# Side-chain swaps in an antibody Fv modelled against a Wellingtonvirus ParB/Sulfiredoxin domain-containing protein

A glutamate set between two arginines on successive helical turns marked the site studied here, a mixed charged and hydrophobic surface of a ParB/Sulfiredoxin domain-containing protein from Wellingtonvirus. All structures were computed, and every change in binding came from a model's assessment of those predicted interfaces, not from measurement.

Target sequence, possibly a single domain of the protein: MSQSELAAYAESYRSDNNDGSEFFFPAHEGHWEERVLHPSDFSDLWSTSAEAREYLEAEIRMRVKDELPHADFVDMLRHGVKCAVIATCINGRYRLWDGHHRVATAIIRNEPITAVVGYRCLSQVI

Starting Fv: VH: EVQLVESGGGLVQPGGSLRLSCAASGYSISDKNIHWVRQAPGKGLEWVGYNWLLVDFSNYNEKFKGRFTISSDKSKNTAYLQMNSLRAEDTAVYYCSRAHLLTYFDYWGQGTLVTVSS VL: DIQMTQSPSSLSASVGDRVTITCRASQAINNYLAWYQQKPGKAPKLLIYSASNLQTGVPSRFSGSGSGTDFTLTISSLQPEDFATYYCQEAKSSTVTFGQGTKVEIK

Co-folded model of the target and the binder:
Amino acid sequence: MSQSELAAYAESYRSDNNDGSEFFFPAHEGHWEERVLHPSDFSDLWSTSAEAREYLEAEIRMRVKDELPHADFVDMLRHGVKCAVIATCINGRYRLWDGHHRVATAIIRNEPITAVVGYRCLSQVI
Amino acid sequence: EVQLVESGGGLVQPGGSLRLSCAASGYSISDKNIHWVRQAPGKGLEWVGYNWLLVDFSNYNEKFKGRFTISSDKSKNTAYLQMNSLRAEDTAVYYCSRAHLLTYFDYWGQGTLVTVSS
Amino acid sequence: DIQMTQSPSSLSASVGDRVTITCRASQAINNYLAWYQQKPGKAPKLLIYSASNLQTGVPSRFSGSGSGTDFTLTISSLQPEDFATYYCQEAKSSTVTFGQGTKVEIK
Repeated sequence: MSQSELAAYAESYRSDNNDGSEFFFPAHEGHWEERVLHPSDFSDLWSTSAEAREYLEAEIRMRVKDELPHADFVDMLRHGVKCAVIATCINGRYRLWDGHHRVATAIIRNEPITAVVGYRCLSQVI
Repeated sequence: EVQLVESGGGLVQPGGSLRLSCAASGYSISDKNIHWVRQAPGKGLEWVGYNWLLVDFSNYNEKFKGRFTISSDKSKNTAYLQMNSLRAEDTAVYYCSRAHLLTYFDYWGQGTLVTVSS
Repeated sequence: DIQMTQSPSSLSASVGDRVTITCRASQAINNYLAWYQQKPGKAPKLLIYSASNLQTGVPSRFSGSGSGTDFTLTISSLQPEDFATYYCQEAKSSTVTFGQGTKVEIK
């Protein structure tokens, strides 16, 4: 996909999990590329595999309690993650715009994951 | 009080199969996962794997994949270790333990001995 | 996988001695480390979790320290009931790894 196609795709997810930090910037202000990331790249989200598991367990239990679908979480655990996540990177640290369940699953399975990754080039200000 | 009791150990010939049980009391195994850890005579501790009962997902030490299967039965509050294609090097005391706070093993059973011998 | 290496493999000490055991991880594990005590014929017993937190019911002469890759278990004044084998364990990865053990024997 082209840079402009990746940026437009990422922009559609910018608000879903926006935490107000510098990691959530307008997609056109970044450089986007497709990458393979590893569980260790997401240590800022979950420091341990057990924490990633607890996050996913809490999500599953909440959906069961609310009578919402959750079979896709179990399917990913059994078969692996197929779809790319969307992340931004600042100084080697990552935040997700989309794909928290997929990243948690990759951490639990100890497997790499594909990502659309954005980099912000705003180093000129004093 | 939390208790874990292993059973099902014994003498088995190479190539044989054995199923171990870990009966838990004092808590629900759906709340904190049971792990299996083994110890060969005179050797250190070796993690075998665990079952995450909520989603029936198991993870294993790579060396046991394909031969060992870990499962749980919520109604009996019991975890199981099915061992197939057993070898002499599988001779060990097998413990079950509860993972708490993260993967810290706060309660252990007393172990059950498996001896694989001709 | 993360490899855990303990030092020494064994040591001899007298009652009242200060004993230190080290554990090294092959990669950084922050403070996600536990220490266990095992006496012959018995199951392991959790002593320390999160590198430095004393498990309920464990005597205060036991302490743990370290972060990253290098960790230490200290027994400030060795007692007769402390002669045992000690194991470290990482709690960071999706699998579990123990150190090879350190046997503490009476001198």

Binder residues carry HC (heavy chain) or LC (light chain), and unprefixed residues belong to the target. Numbering is sequential along each chain, not by antibody convention.

Initially, HC Trp52 hydrogen-bonded to that glutamate, Glu57, which lay between Arg53 and Arg61. HC Leu54, HC Val55 and HC Phe57, also in CDR-H2, covered a hydrophobic patch including Ile60, Val74, Leu77 and Ile108. The light chain met the loop residues Ser47 and Thr48. Each variant was built on the current lead, at first this starting design.

## 1. HC p.Phe57Leu/p.Leu101Phe with LC p.Ser94Phe

Incorporating these swaps was predicted to reduce affinity sharply. HC Phe57 had rested on Leu77, Ile108 and Arg109, LC Ser94 had met Ile108, and HC Leu101 had only grazed Glu54. The variant could not be placed reliably. Lost aromatic coverage or crowding by the new rings might have been responsible.

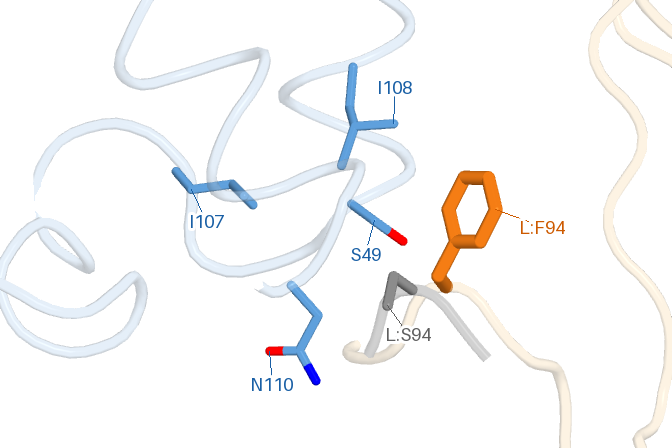
LC p.Ser94Phe beside Ser49, Ile107, Ile108 and Asn110, with the old side chain gray, the new one orange and target residues blue. Throughout, dashed lines are the polar contacts of just the one model drawn; some don't hold up in repeat predictions, and the text doesn't count them.

## 2. HC p.Leu102Tyr with LC p.Tyr32Met/p.Lys92Tyr

For this combination, the binding outlook was likely strongly negative. HC Leu102 had lain against Ala50 and LC Tyr32 against Ser47 and Thr48, while LC Lys92 had hydrogen-bonded to the backbones of Ser47 and Ser49. No dependable complex emerged, and with all three altered at once, no single swap could be blamed.

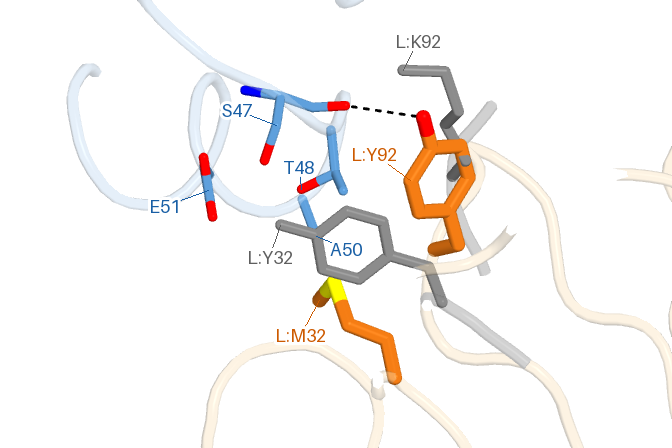
LC p.Tyr32Met/p.Lys92Tyr near Ser47, Thr48, Ala50 and Glu51.

## 3. HC p.Ser30Asp/p.Leu102Val

Against the target, this form was predicted to perform worse than the current lead. HC Asp30, in CDR-H1, kept the backbone hydrogen bond to Arg61 and added a salt bridge, and HC Val102 still touched Ala50. LC Tyr32 gained a hydrogen bond to Glu51, but LC Lys92 lost its bond to Ser47. The new charge pair was evidently insufficient, perhaps because it was exposed to solvent or because valine covered less surface.

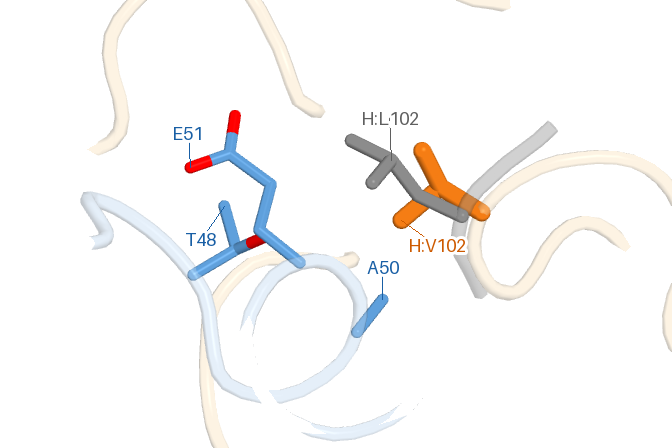
HC p.Leu102Val near Thr48, Ala50 and Glu51.

## 4. HC p.Leu54Gly

Introducing this swap alone was expected to weaken binding severely. The leucine had lain across Glu57, Ile60 and Arg61, and without it the model found no convincing arrangement. Glycine probably both uncovered this helix face and loosened CDR-H2.

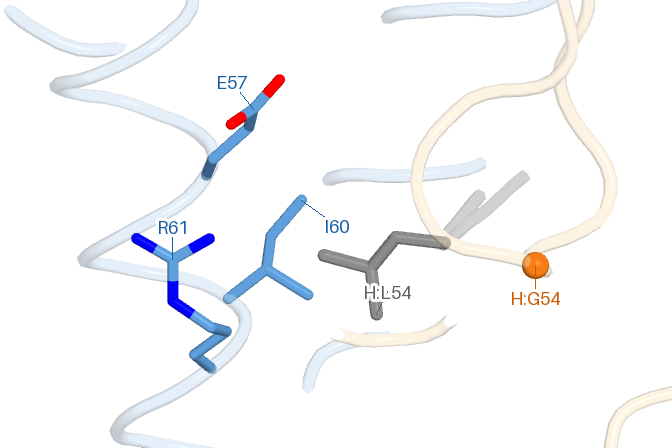
HC p.Leu54Gly opposite Glu57, Ile60 and Arg61.

## 5. HC p.Ser30Arg/p.Leu102Tyr

The predicted outlook for this pair was strongly negative, and its position on the target was unresolved. Arginine put a positive charge where the HC Ser30 backbone had bonded to Arg61, inviting repulsion. Tyrosine may have been too bulky against Ala50, as variant 2 also suggested, although it was never tested alone.

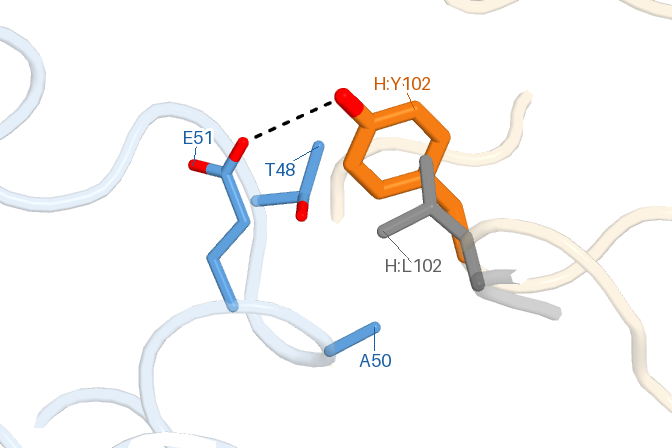
HC p.Leu102Tyr near Thr48, Ala50 and Glu51.

## 6. HC p.Thr103Asp

This form was predicted to perform better than the current lead. The CDR-H3 threonine had only brushed Ala50, whereas aspartate formed a salt bridge with Arg53. HC Tyr50 also settled against Arg53, and HC Trp52 reached Ile108. Turning a nearly idle position into a charge partner probably explained the gain, and the variant became the current lead.

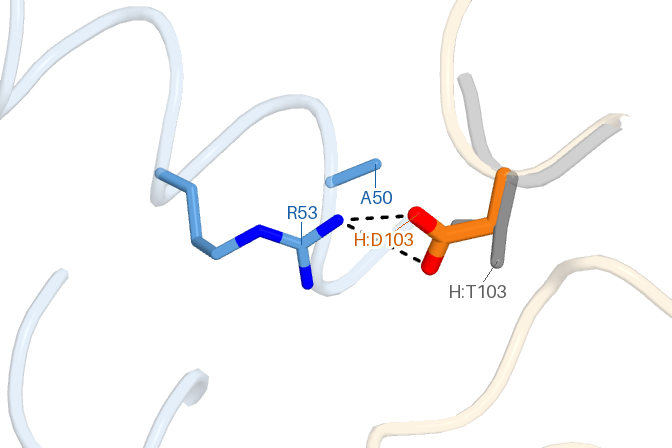
HC p.Thr103Asp with Ala50 and Arg53.

## 7. HC p.Trp52Phe with LC p.Ser94Val

Incorporating these swaps was predicted to leave affinity about the same. Tryptophan had touched Arg53, Leu56, Glu57, Leu77 and Ile108. Phenylalanine, unable to donate the hydrogen bond to Glu57, lay instead against Glu57, Ile60 and Arg61. HC Asn33 and HC Tyr50 took over bonding to Glu57, while HC Leu54 withdrew from Glu57 and Ile60, and HC Asp56 lost a salt bridge with Arg78.

In CDR-L3, the marginal contacts of LC Ser94 gave way to valine packing against Ser49 and Arg53, with a backbone hydrogen bond to the latter. Gains and losses apparently balanced, and the lead was retained.

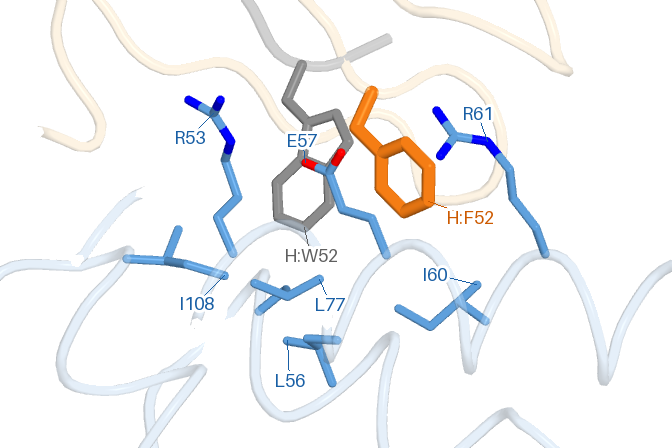
HC p.Trp52Phe among Arg53, Leu56, Glu57, Ile60, Arg61, Leu77 and Ile108.

## 8. HC p.Phe57Leu/p.Asp103Pro with LC p.Lys92Arg

For these swaps, the binding outlook was likely strongly negative, with no trustworthy docking. Proline removed the charge paired with Arg53, leucine again replaced the ring over Leu77 and Ile108, and arginine enlarged the side chain beside Thr48. Any of these could have contributed.

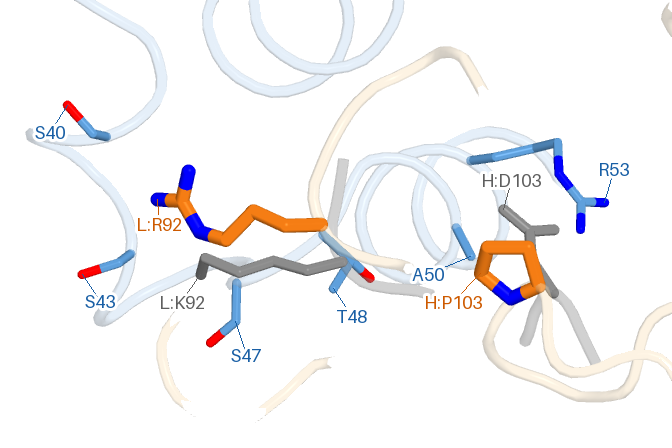
HC p.Asp103Pro and LC p.Lys92Arg with Ser47, Thr48, Ala50 and Arg53.

## 9. HC p.Ser28Thr/p.Trp52Phe

Against the target, this form was expected to fare worse than the current lead. Neither serine nor threonine at HC position 28 made a lasting contact. HC Phe52 again shifted toward Ile60 and Arg61, and HC Asn33 bonded to Glu57. HC Val55 gained Ile60 but left Leu77, while HC Leu54 lost Glu57 and Ile60. The smaller ring was therefore the likelier cause.

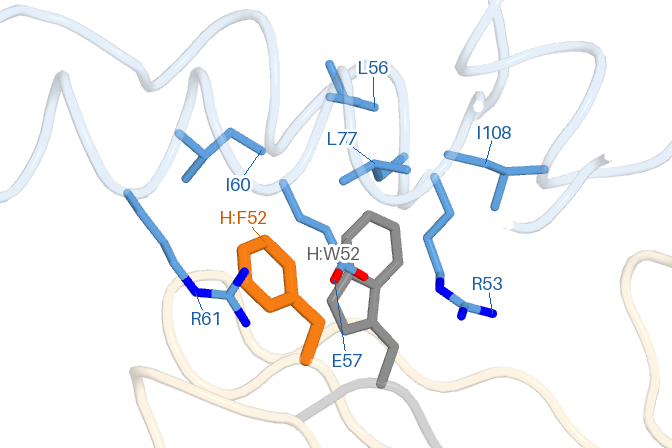
HC p.Trp52Phe with Arg53, Glu57, Ile60, Arg61 and Leu77.

## 10. HC p.Asp103Lys

Incorporating this swap was predicted to reduce affinity drastically. Lysine replaced the salt bridge to Arg53 with a likely repulsion, and the complex could no longer be modelled with confidence. Together with variant 6, this suggested that the sign of the charge mattered here.

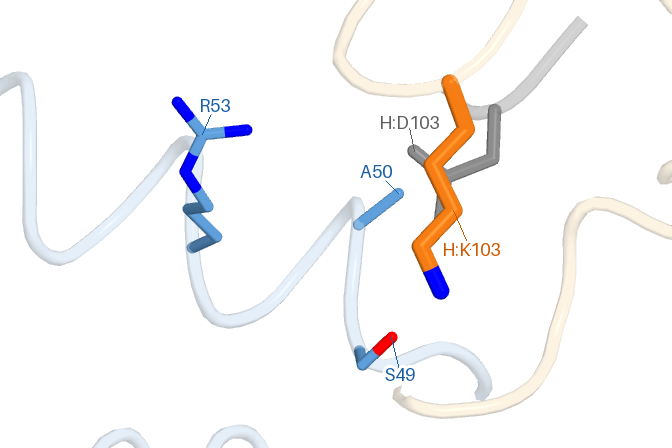
HC p.Asp103Lys near Ser49, Ala50 and Arg53.

## 11. HC p.Tyr50His with LC p.Tyr32Lys

The computed outlook for this pair was strongly negative. The HC tyrosine had leaned on Arg53 and the LC tyrosine on Ser47 and Thr48. No reliable binding geometry remained, so the contacts could not show which replacement was more costly.

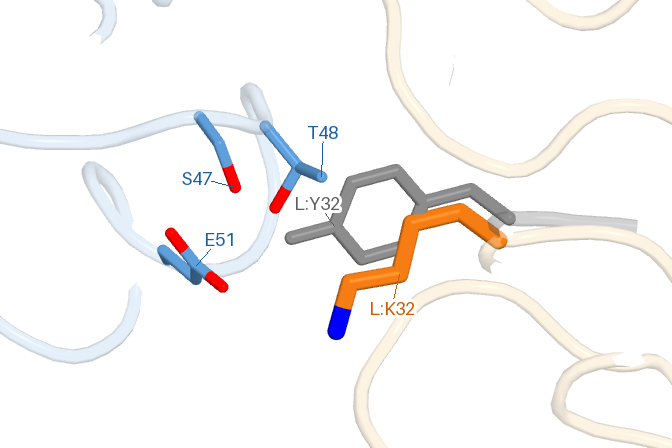
LC p.Tyr32Lys near Ser47, Thr48 and Glu51.

## 12. HC p.Trp52Phe

This form was predicted to perform worse than the current lead. The ring moved as before, and Glu57 exchanged its tryptophan hydrogen bond for bonds with HC Asn33 and HC Tyr50. These apparently did not make up for the broad indole surface or for the contacts lost between HC Leu54 and Glu57, HC Val55 and Leu77, and LC Lys92 and Ser47. By comparison, LC Val94 seemed to have offset this cost in variant 7.

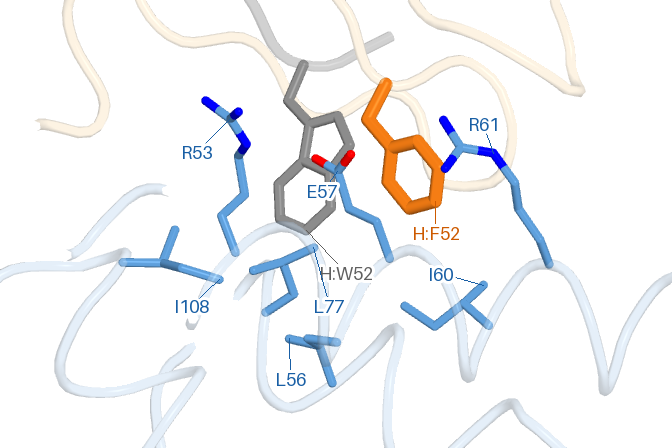
HC p.Trp52Phe with Leu56, Glu57, Ile60, Arg61 and Ile108.

## 13. HC p.Trp52Phe with LC p.Lys92Gly/p.Ser94Val

Incorporating these swaps was predicted to boost affinity. LC Gly92 gave up the lysine's contacts with Ser47, Thr48 and Ser49 and bonded backbone to backbone with Ala50. LC Val94 bonded to Ser49 through its backbone and nestled against Ser49, Arg53 and Ile108. With HC Phe52 again shifted, HC Asn33 bonded to Glu57 and Arg61, and the HC Asp31 backbone to Arg61, although HC Leu54 and HC Tyr50 lost packing.

Only the glycine distinguished this design from variant 7, so it supplied the advantage in this setting, perhaps by letting CDR-L3 fit more closely. All three swaps passed into the current lead.

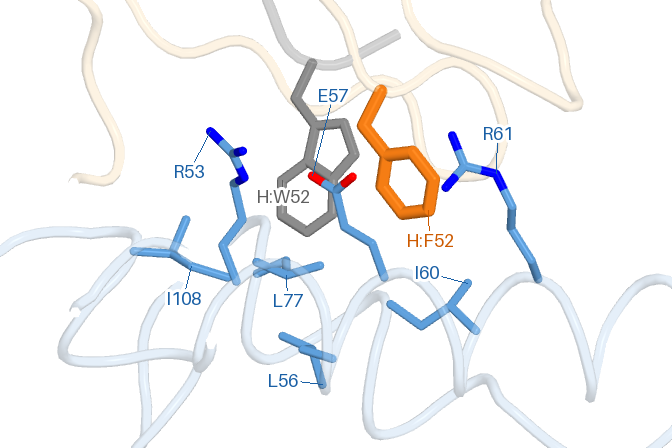
HC p.Trp52Phe among Arg53, Glu57, Ile60, Arg61, Leu77 and Ile108.

## 14. HC p.Phe57Tyr with LC p.Gly92Lys

For this pair, the binding outlook was likely negative. Tyrosine preserved the contacts with Leu77 and Ile108. The restored lysine regained Thr48 and kept the bond to Ala50, but LC Asn30 lost its hydrogen bond to Ser47. The contacts did not clearly explain the decline, which agreed with the earlier preference for glycine, though the added hydroxyl might also have contributed.

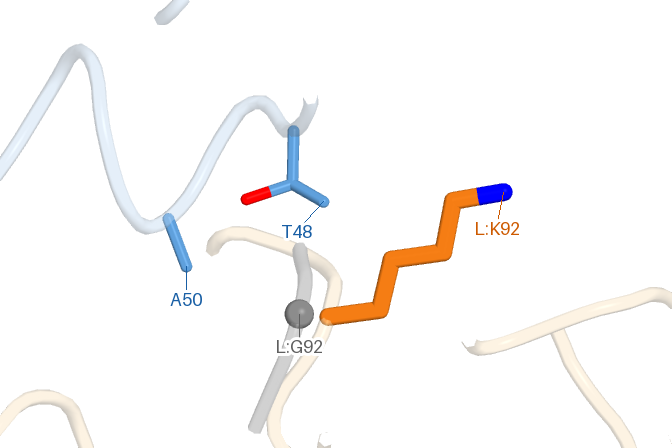
LC p.Gly92Lys beside Thr48 and Ala50.

## 15. HC p.Tyr50Leu

Against the target, this form was predicted to do worse than the current lead. Tyrosine had hydrogen-bonded to Glu57, whereas leucine merely skimmed Arg53. LC Val94 gained a backbone bond to Arg53, and an unfavorable approach of HC Asp103 to Glu54 disappeared, but losing the hydroxyl's bond apparently outweighed both.

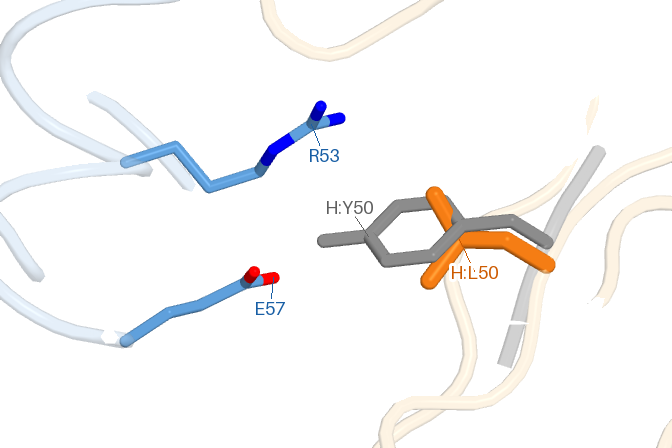
HC p.Tyr50Leu with Arg53 and Glu57.

## 16. HC p.Ser28Thr with LC p.Tyr32Lys

Incorporating these swaps was expected to strengthen binding. In CDR-L1, lysine kept the tyrosine's packing against Thr48 and Glu51 and replaced its hydrogen bond to Glu51 with a salt bridge. HC Asn59 bonded to the Ile108 backbone, HC Leu54 took over Ile60 from HC Val55, and HC Asp103 no longer crowded Glu54, although LC Gly92 lost its bond to Ala50.

Since HC Thr28 made no steady contact, the salt bridge was the more plausible cause. The same lysine had fared badly in variant 11, but on an earlier lead and alongside HC His50. Both swaps entered the current lead.

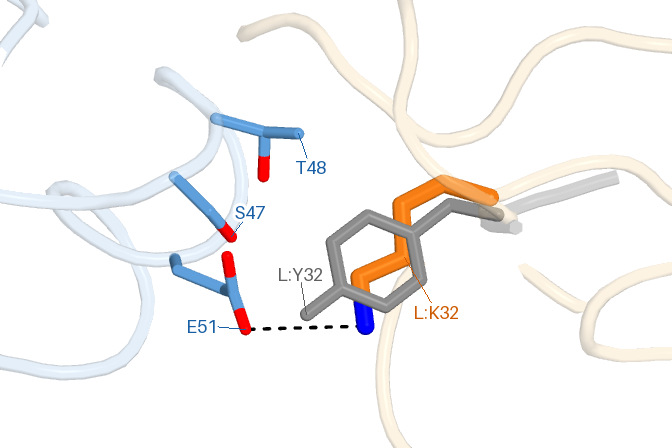
LC p.Tyr32Lys with Ser47, Thr48 and Glu51.

## 17. HC p.Asp103Pro with LC p.Gly92Arg

The predicted outlook for this pair was strongly negative. LC Arg92 replaced glycine's glancing contacts with packing on Thr48 and backbone bonds to Ser49 and Ala50, yet HC Pro103 scarcely reached Arg53. The lost salt bridge probably outweighed the added contacts, although these swaps, also paired in variant 8, were never separated.

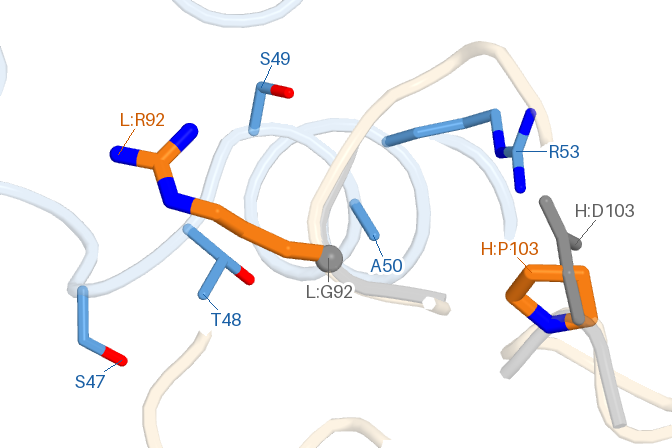
HC p.Asp103Pro and LC p.Gly92Arg with Ser47, Thr48, Ser49, Ala50 and Arg53.

## What the predictions favored

Variant 16 was the best design overall, with a confidently modelled interface and far better predicted binding than the start. It carried HC p.Ser28Thr/p.Trp52Phe/p.Thr103Asp and LC p.Tyr32Lys/p.Lys92Gly/p.Ser94Val.

Final Fv: VH: EVQLVESGGGLVQPGGSLRLSCAASGYTISDKNIHWVRQAPGKGLEWVGYNFLLVDFSNYNEKFKGRFTISSDKSKNTAYLQMNSLRAEDTAVYYCSRAHLLDYFDYWGQGTLVTVSS VL: DIQMTQSPSSLSASVGDRVTITCRASQAINNKLAWYQQKPGKAPKLLIYSASNLQTGVPSRFSGSGSGTDFTLTISSLQPEDFATYYCQEAGSVTVTFGQGTKVEIK

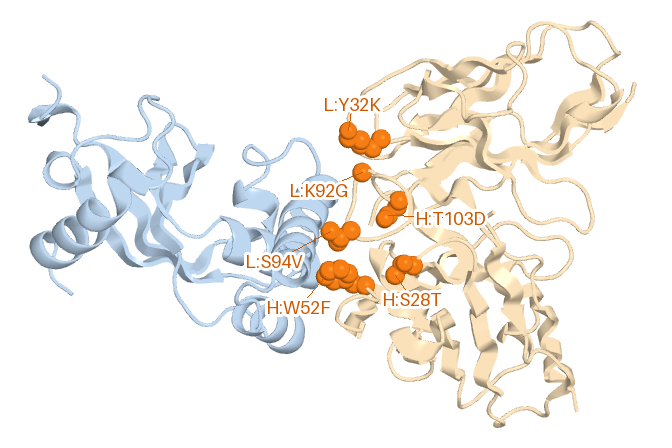
The final complex, with the target pale blue, the binder pale orange and side chains that differ from the start as orange spheres.

The predictions favored complementary charges on the helix: aspartate at HC 103 for Arg53 and, less cleanly isolated, lysine at LC 32 for Glu51. Glu57 was served by hydrogen-bond donors, HC Tyr50 and HC Asn33, while Arg61 bonded to HC Asn33 and the CDR-H1 backbone.

The nonpolar surface called for hydrophobic cover, with HC Leu54 over Ile60 and Val64, HC Val55 on Val74, HC Phe57 over Leu77 and Ile108, and HC Leu102 against Ala50. Near Thr48 and Ser49, the model preferred glycine at LC 92 and valine at LC 94, and phenylalanine at HC 52 featured in an improvement only alongside both.

The clearest swaps to avoid were lysine at HC 103, glycine at HC 54, leucine at HC 50 and phenylalanine at HC 52 on its own. Tyrosine at HC 102, leucine at HC 57, proline at HC 103 and arginine at LC 92 were also suspect, though they appeared only in combinations.